Mutating a minibinder against a Tsukamurella MarR-family regulator

The binder covered a mostly helical surface of a MarR-family DNA-binding transcriptional regulator from Tsukamurella, where a nonpolar patch rich in leucine and methionine was bordered by charged and polar side chains. The first helix of the 72-residue binder lay along this patch, and its second helix met the edge.

Target sequence: MARGQSTATDSLAIVDPGPDARIHLLARRVGVLVADLLLDEVHQYDPRLRTGHMRVLALIESSPVRIVDVAAQLGTTKQTVAPTVDELVSWGFVARAVDENDRRARILTLTPAGEELTEAMLGRSIALDEEWGRLLGADVEVCRSALWRIIESQRAPRDREVS

Starting binder: MTTEEKLEKAERKSQIKFLFFTVFGGADSAAAQAAYIQSALQRHLRSVQREYPDDPELMRRLRAYVDRQTGQ

Predicted structure:
Amino acid sequence: MARGQSTATDSLAIVDPGPDARIHLLARRVGVLVADLLLDEVHQYDPRLRTGHMRVLALIESSPVRIVDVAAQLGTTKQTVAPTVDELVSWGFVARAVDENDRRARILTLTPAGEELTEAMLGRSIALDEEWGRLLGADVEVCRSALWRIIESQRAPRDREVS
Amino acid sequence: MTTEEKLEKAERKSQIKFLFFTVFGGADSAAAQAAYIQSALQRHLRSVQREYPDDPELMRRLRAYVDRQTGQ
């Protein structure tokens, strides 16, 4: 980290649209803001964490999973994902354990620190939604409805009949 | 733990998975993202059932929650 900070050039890749921009450009910018705010929270926990680590953490959350399963879910190889898993183990967010139902299988689980990190990220997301609710006041329901109507208009008809 | 306490914990974990795969999932398309989320949520349901095999009310309520969370 020889420069001591990210350059302004890196920030210019995300230029804010103006208030008269098309709604889809505004919606995309809001999505980027959410990702940035969540990454800022992650970096307060450990500045070494990157989006690749967060993807792996999401796959390990609350279920026994082997590294080959993580690789398959990410559409990559065990060789490619192993360094990320090793870092998460070394940094104390992930633990390796023996599967009680198959003693030859190694599974990955979250440590208490890993669980704390994922819970903090959820808490930040909820707090952000509450903050935007206060910002928008009564308009929050209009905004929610408008976004959902756009999404719904592009979905295939949903089959609500569940046996 | 009571069924309600188990359910609250499991619902929070479901919310974490939905959040993380939406924000960090790296999907190439909306269809791929939906598939990742669905796969992760189904594994979560199976994991909860394995942890609490004698609590069918928990599973009924959790499955209903997950269905509402995804909007299909």

Every structure and binding effect described here was predicted by computation, not measured. All mutations were in the binder, and each mutant was built on and compared with the current lead, initially the starting design.

1. The first mutant had tyrosine in place of Lys17 and glutamine in place of Gly25. Lys17 had hydrogen-bonded to the backbone of target Ala58, while Gly25 had grazed target Arg55. The mutant ranked lower and was dropped. It could not be placed reliably on the target, so the cause stayed unclear.

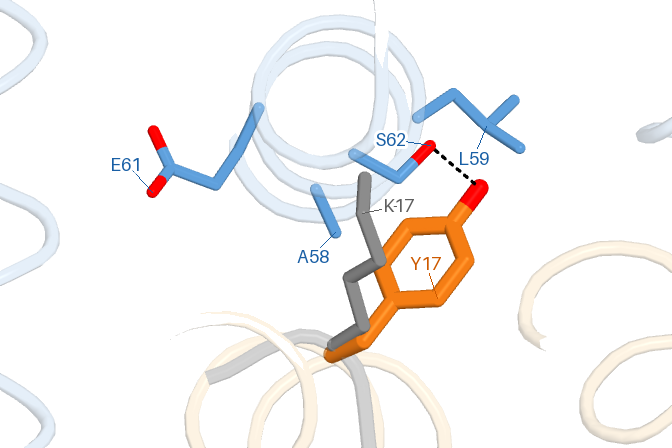
Tyrosine (orange) in place of Lys17 (gray), with target Ala58, Leu59, Glu61 and Ser62 in blue. Here and below, any dashes link polar atoms that lie close in one sampled model; some don't hold up in repeat predictions, and the text doesn't count them.

2. Alanine went in place of Phe20, and leucine in place of Phe21. The first ring had contacted target Met54, Ala58, Thr118 and Met121, the second target Ala58 and Leu59. This was a far better predicted binder and became the current lead. Ala20 kept target Met121 and Leu21 kept target Leu59, while binder Leu19 gained target Met121 and Leu122. Less bulk probably let the helix settle closer, although neither mutation was tested alone.

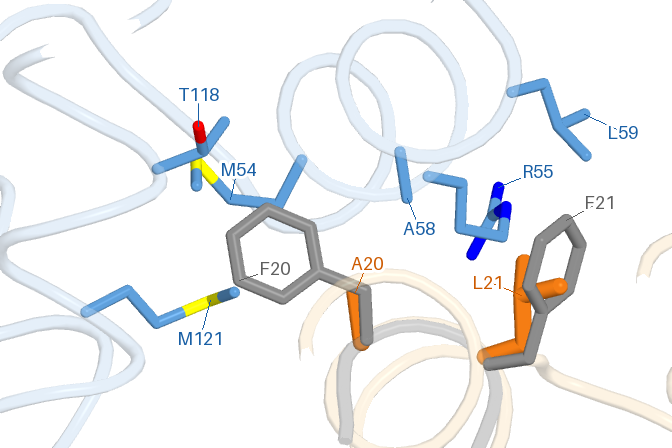
Alanine and leucine in place of Phe20 and Phe21, with target Met54, Ala58, Leu59 and Met121.

3. Leucine in place of Phe24 came with asparagine in place of Glu51. Phe24 had rested against target Ala35, Leu38, Thr51 and Met54; binder Glu51 had no lasting contact. The ranking hardly moved, and the lead stayed. Leu24 retained all those partners except Leu38, suggesting that another sizeable nonpolar residue could serve here.

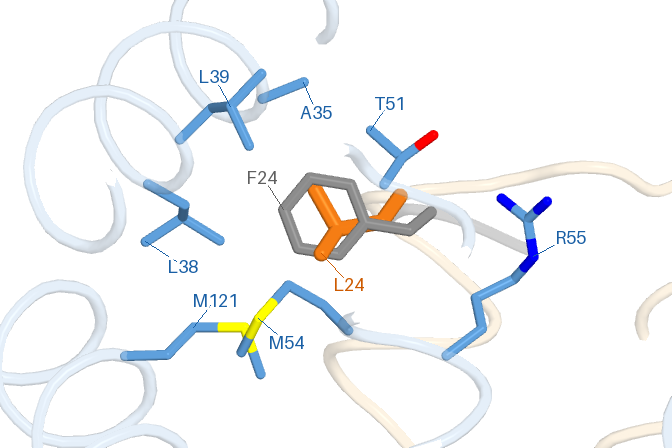
Leucine in place of Phe24, with target Ala35, Leu38, Thr51 and Met54.

4. This mutant carried phenylalanine in place of Leu19 and lysine in place of Val23. Leu19 had nestled among target Leu38, Met121, Leu122 and Ser125, and Val23 against target Ala35 and Leu38. It underperformed severely in silico and was discarded. No dependable pose emerged; crowding by the ring or a charge on nonpolar surface were possible causes.

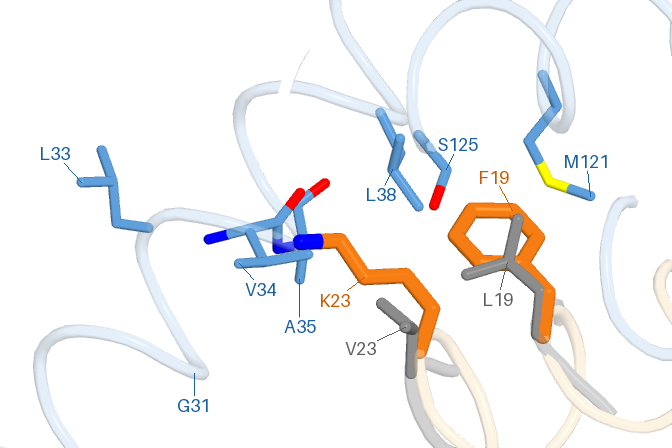
Phenylalanine and lysine in place of Leu19 and Val23, overlaid on the earlier pose beside target Ala35, Leu38 and Met121.

5. Tyrosine was put in place of Arg12, and glutamine in place of Phe24. Arg12 had formed a salt bridge with target Glu119, and Phe24 had occupied the patch around target Leu38 and Met54. The modelled interaction got much weaker, so neither mutation was kept. The binder's placement was uncertain, but losing the charge pair or the nonpolar ring could have mattered.

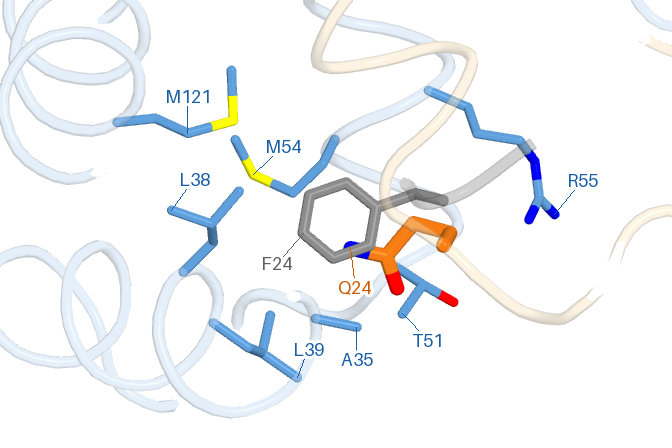
Glutamine in place of Phe24, overlaid on the earlier pose beside target Leu38, Thr51 and Met54.

6. Isoleucine in place of Lys17 was paired with histidine in place of Ser47. The old residues had hydrogen-bonded to the target's Ala58 backbone and Ser63, respectively. The mutant ranked higher and took over as the current lead. Ile17 lay against target Glu61 and Ser62, His47 met target Ser63 and Pro64, and binder Lys13 gained a salt bridge to target Glu61. Together these contacts apparently outweighed the lost hydrogen bonds.

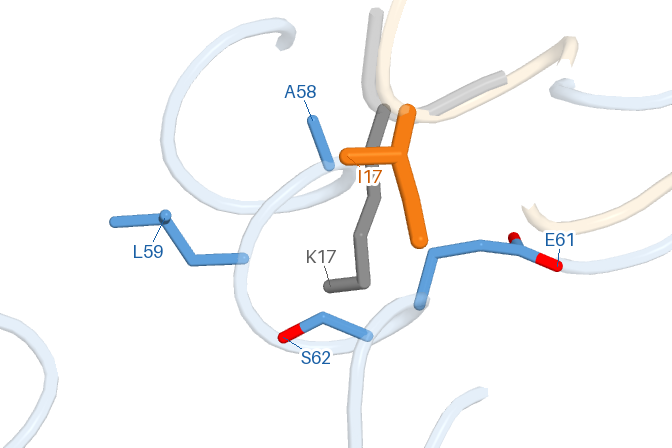
Isoleucine in place of Lys17, with target Ala58, Glu61 and Ser62.

7. Next came leucine in place of Ile17, which had touched target Glu61 and Ser62, and phenylalanine in place of Tyr36, which had touched target Gln73 and Leu74. The result was a poorer predicted binder and was set aside. Leu17 shifted toward target Ala58 and Leu59, Phe36 lost target Gln73, and binder Lys13 lost its salt bridge. A looser hold on the polar border may have been responsible.

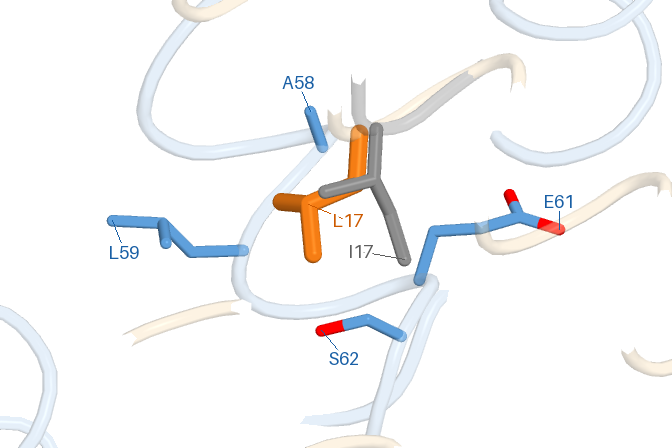
Leucine in place of Ile17, with target Ala58, Leu59, Glu61 and Ser62.

8. Serine stood in place of Lys13, and asparagine in place of Gln72. Lys13 had paired with target Glu61, while Gln72 had only brushed target Arg155. Predicted binding was essentially unchanged, and the lead was retained. Ser13 hydrogen-bonded to target Glu61 and Asn72 to target Arg158, perhaps compensating for the salt bridge.

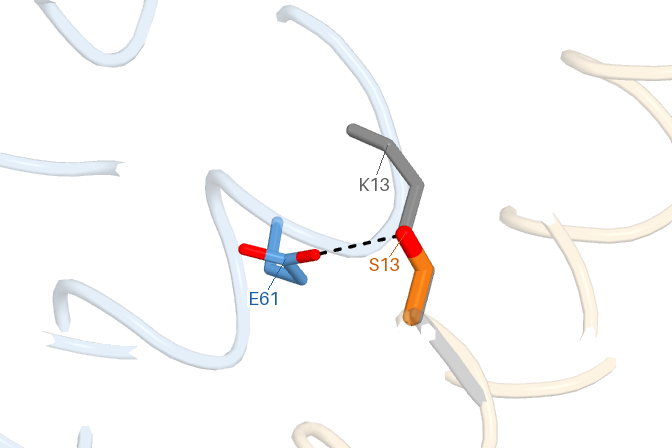
Serine in place of Lys13, with target Glu61.

9. Glycine in place of Asp28 accompanied methionine in place of Arg43. Asp28, in a loop, had no consistent partner; Arg43 had leaned on target Ser63 and Val65. The mutant ranked about level and was not adopted. Met43 contacted target Ser62, Ser63 and Gln73, so this position seemed not to need a charge.

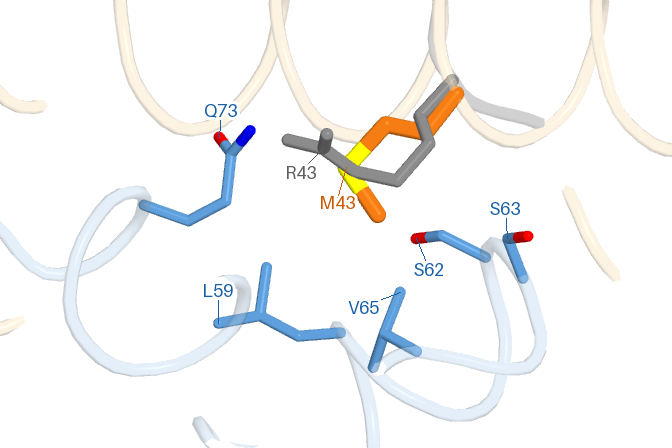
Methionine in place of Arg43, with target Ser62, Ser63, Val65 and Gln73.

10. The mutations were isoleucine in place of Val23, which had touched target Ala35 and Leu38, and valine in place of Tyr65, a third-helix residue without stable target contact. The modelled interaction held steady, as did the lead. Ile23 also reached target Val34, apparently to little benefit, and binder Val65 stayed off the interface.

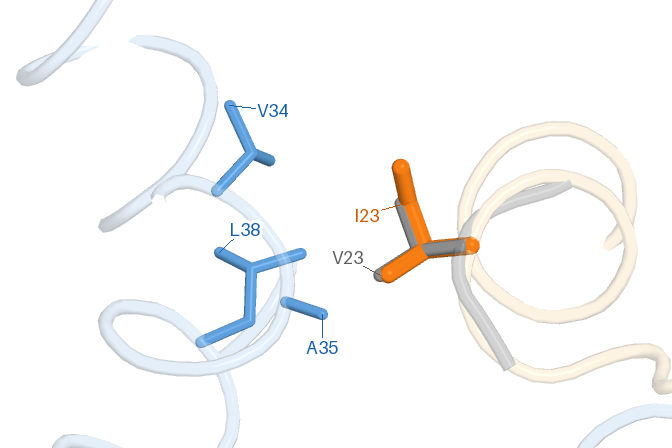
Isoleucine in place of Val23, with target Val34, Ala35 and Leu38.

11. Threonine went in place of Val23, beside target Ala35 and Leu38, and arginine in place of Gly71, whose backbone had hydrogen-bonded to target Arg155. The mutant performed comparably in silico and was not kept. Thr23, shaped like valine, preserved the packing. Arg71 touched target Trp148 and formed a salt bridge with target Glu152, gains possibly offset by repulsion from target Arg155.

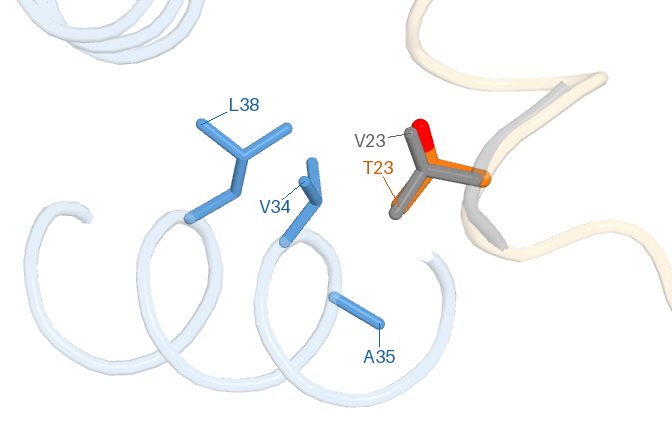
Threonine in place of Val23, with target Val34, Ala35 and Leu38.

12. Tryptophan in place of Leu19 was combined with glutamate in place of His44. Leu19 had sat among target Leu38, Met121, Leu122 and Ser125, and His44 against target Ser62. The pair was predicted to impair binding greatly and was rejected. Both new residues kept those partners, but binder Lys13 lost its salt bridge and binder Ala20 left target Met121. The bulky indole may have displaced the helix, though the added negative charge could also have contributed.

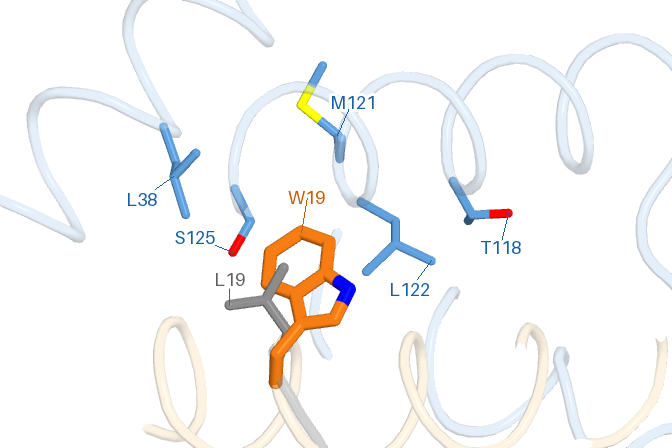
Tryptophan in place of Leu19, with target Leu38, Met121, Leu122 and Ser125.

13. This mutant had phenylalanine in place of Lys13, the partner of target Glu61, and aspartate in place of Gln15, which had rested on target Leu122. It ranked below the current lead, which stayed. Phe13 touched target Glu61 and Ser62 but offered no complementary charge, while Asp15 set a carboxylate against nonpolar target Leu122. Either mismatch might have explained the decline.

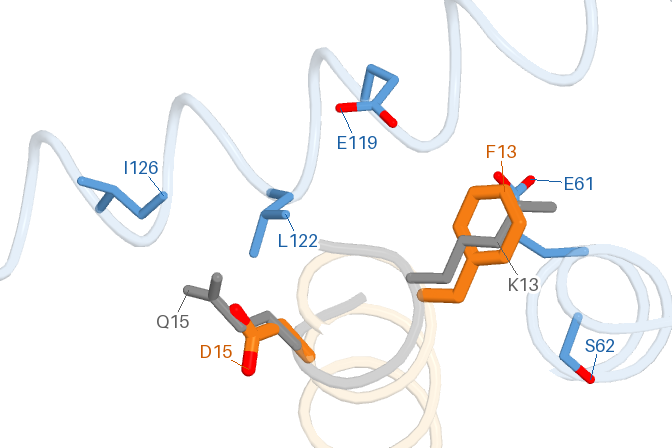
Phenylalanine and aspartate in place of Lys13 and Gln15, with target Glu61, Ser62 and Leu122.

14. Alanine was tried in place of Lys13, with phenylalanine in place of Leu21. The old residues had engaged target Glu61 and Ala58, respectively. The modelled interaction got weaker, and the mutant was dropped. Ala13 scarcely reached the target, Phe21 spread over target Arg55, Leu59 and Leu74, and binder Ile16, Ile17 and Ala20 each lost a partner. The missing salt bridge, a helix nudged by the ring, or both could have been at fault.

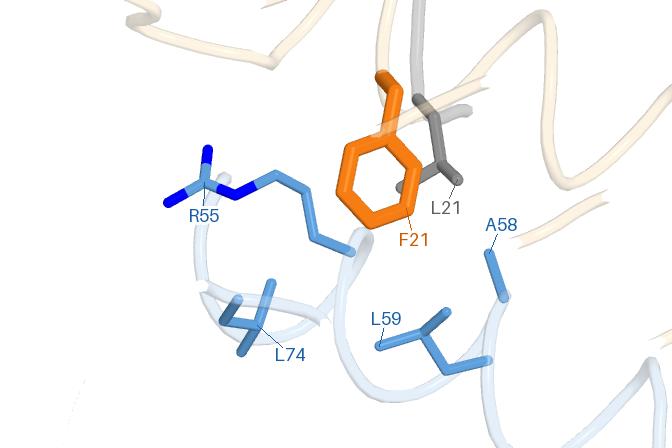
Phenylalanine in place of Leu21, with target Arg55, Ala58, Leu59 and Leu74.

15. Threonine in place of Ala40 came with histidine in place of Arg43. Ala40 had skimmed target Leu59, Ser62 and Gln73; Arg43 had contacted target Ser63 and Val65. No clear change in rank followed, and the lead stood. Thr40 met target Leu59 and hydrogen-bonded to target Gln73, while His43 made only glancing contact, so gain and loss may have cancelled.

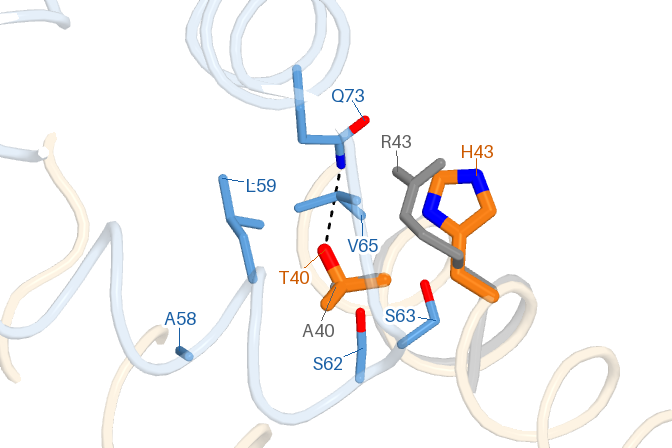
Threonine and histidine in place of Ala40 and Arg43, with target Leu59, Ser63 and Gln73.

16. Phenylalanine went in place of Gln15, beside target Leu122, and asparagine in place of Phe24, which had covered target Ala35, Leu38, Leu39, Thr51 and Met54. A much poorer predicted binder resulted and was discarded. Phe15 still touched target Leu122, but Asn24 gave up target Ala35, Leu38 and Leu39. As with glutamine earlier, a polar residue probably suited this patch badly, although neither was tested alone.

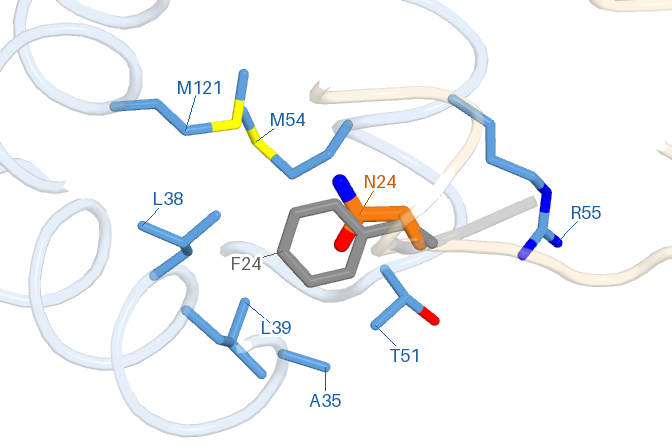
Asparagine in place of Phe24, with target Ala35, Leu38, Leu39 and Met54.

17. Leucine in place of Tyr36 was joined by methionine in place of Arg43. Tyr36 had lain against target Gln73 and Leu74, and Arg43 against target Ser63 and Val65. The mutant outperformed the current lead in silico and replaced it. Leu36 kept tyrosine's partners, Met43 contacted target Ser62, Ser63 and Gln73, and the backbone of binder Ala40 gained a hydrogen bond to target Ser62. Since mutant 9 also carried Met43 and had ranked level, the smaller Leu36, alone or with methionine, plausibly helped seat the second helix.

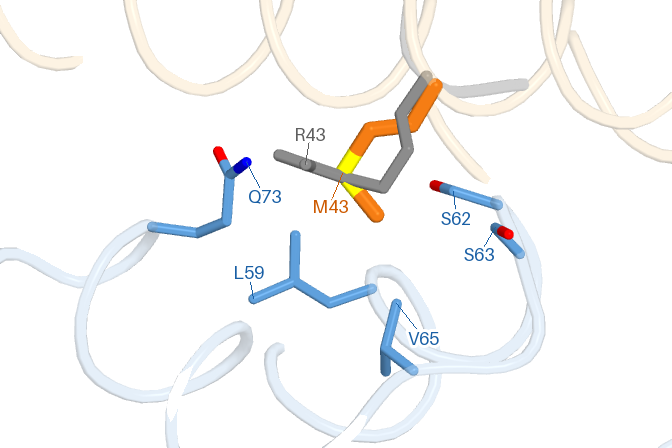
Methionine in place of Arg43, with target Leu59, Ser62, Ser63 and Gln73.

18. Glutamate was put in place of Leu21, which had touched target Arg55 and Ala58, and threonine in place of Leu36, which had touched target Gln73 and Leu74. The mutant ranked far lower and was rejected. Glu21 formed a salt bridge with target Arg55, but Thr36 hardly reached the target and binder Lys13 lost its own bridge. The new charge pair seemingly could not repay these losses and the missing leucine packing.

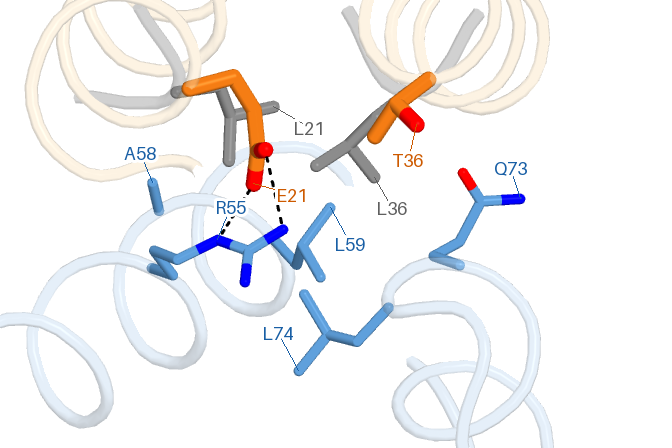
Glutamate and threonine in place of Leu21 and Leu36, with target Arg55, Ala58, Gln73 and Leu74.

The best design overall was mutant 17, carrying Ile17, Ala20, Leu21, Leu36, Met43 and His47. It ranked far above the start and had a confidently predicted interface.

Final binder: MTTEEKLEKAERKSQIIFLALTVFGGADSAAAQAALIQSALQMHLRHVQREYPDDPELMRRLRAYVDRQTGQ

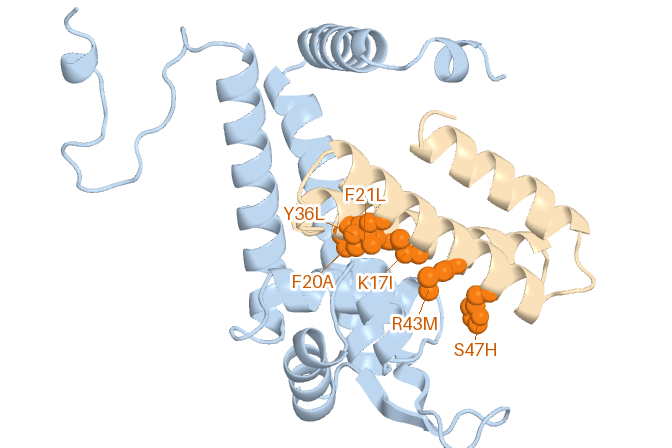
The final complex, with the target pale blue, the binder pale orange and side chains that differ from the start as orange spheres.

For this target, the predictions favored a nonpolar first helix with carefully distributed bulk: Ile16 and Leu19 against target Leu122, small Ala20 beside Leu21, a branched residue at 23, and phenylalanine or leucine at 24 against target Met54. At the border, the preferred designs paired Arg12 with target Glu119 and offered lysine or serine at 13 to target Glu61. They also laid Ile17, Met43 and His47 along target Glu61 to Pro64, and Leu36 against target Gln73 and Leu74.

The predictions disfavored mutants with aromatic residues at binder positions 17, 19 or 21, glutamate at 21, lysine at 23, a polar amide at 24, or a nonpolar residue at 13. Because mutations came in pairs, each of these preferences remained an inference.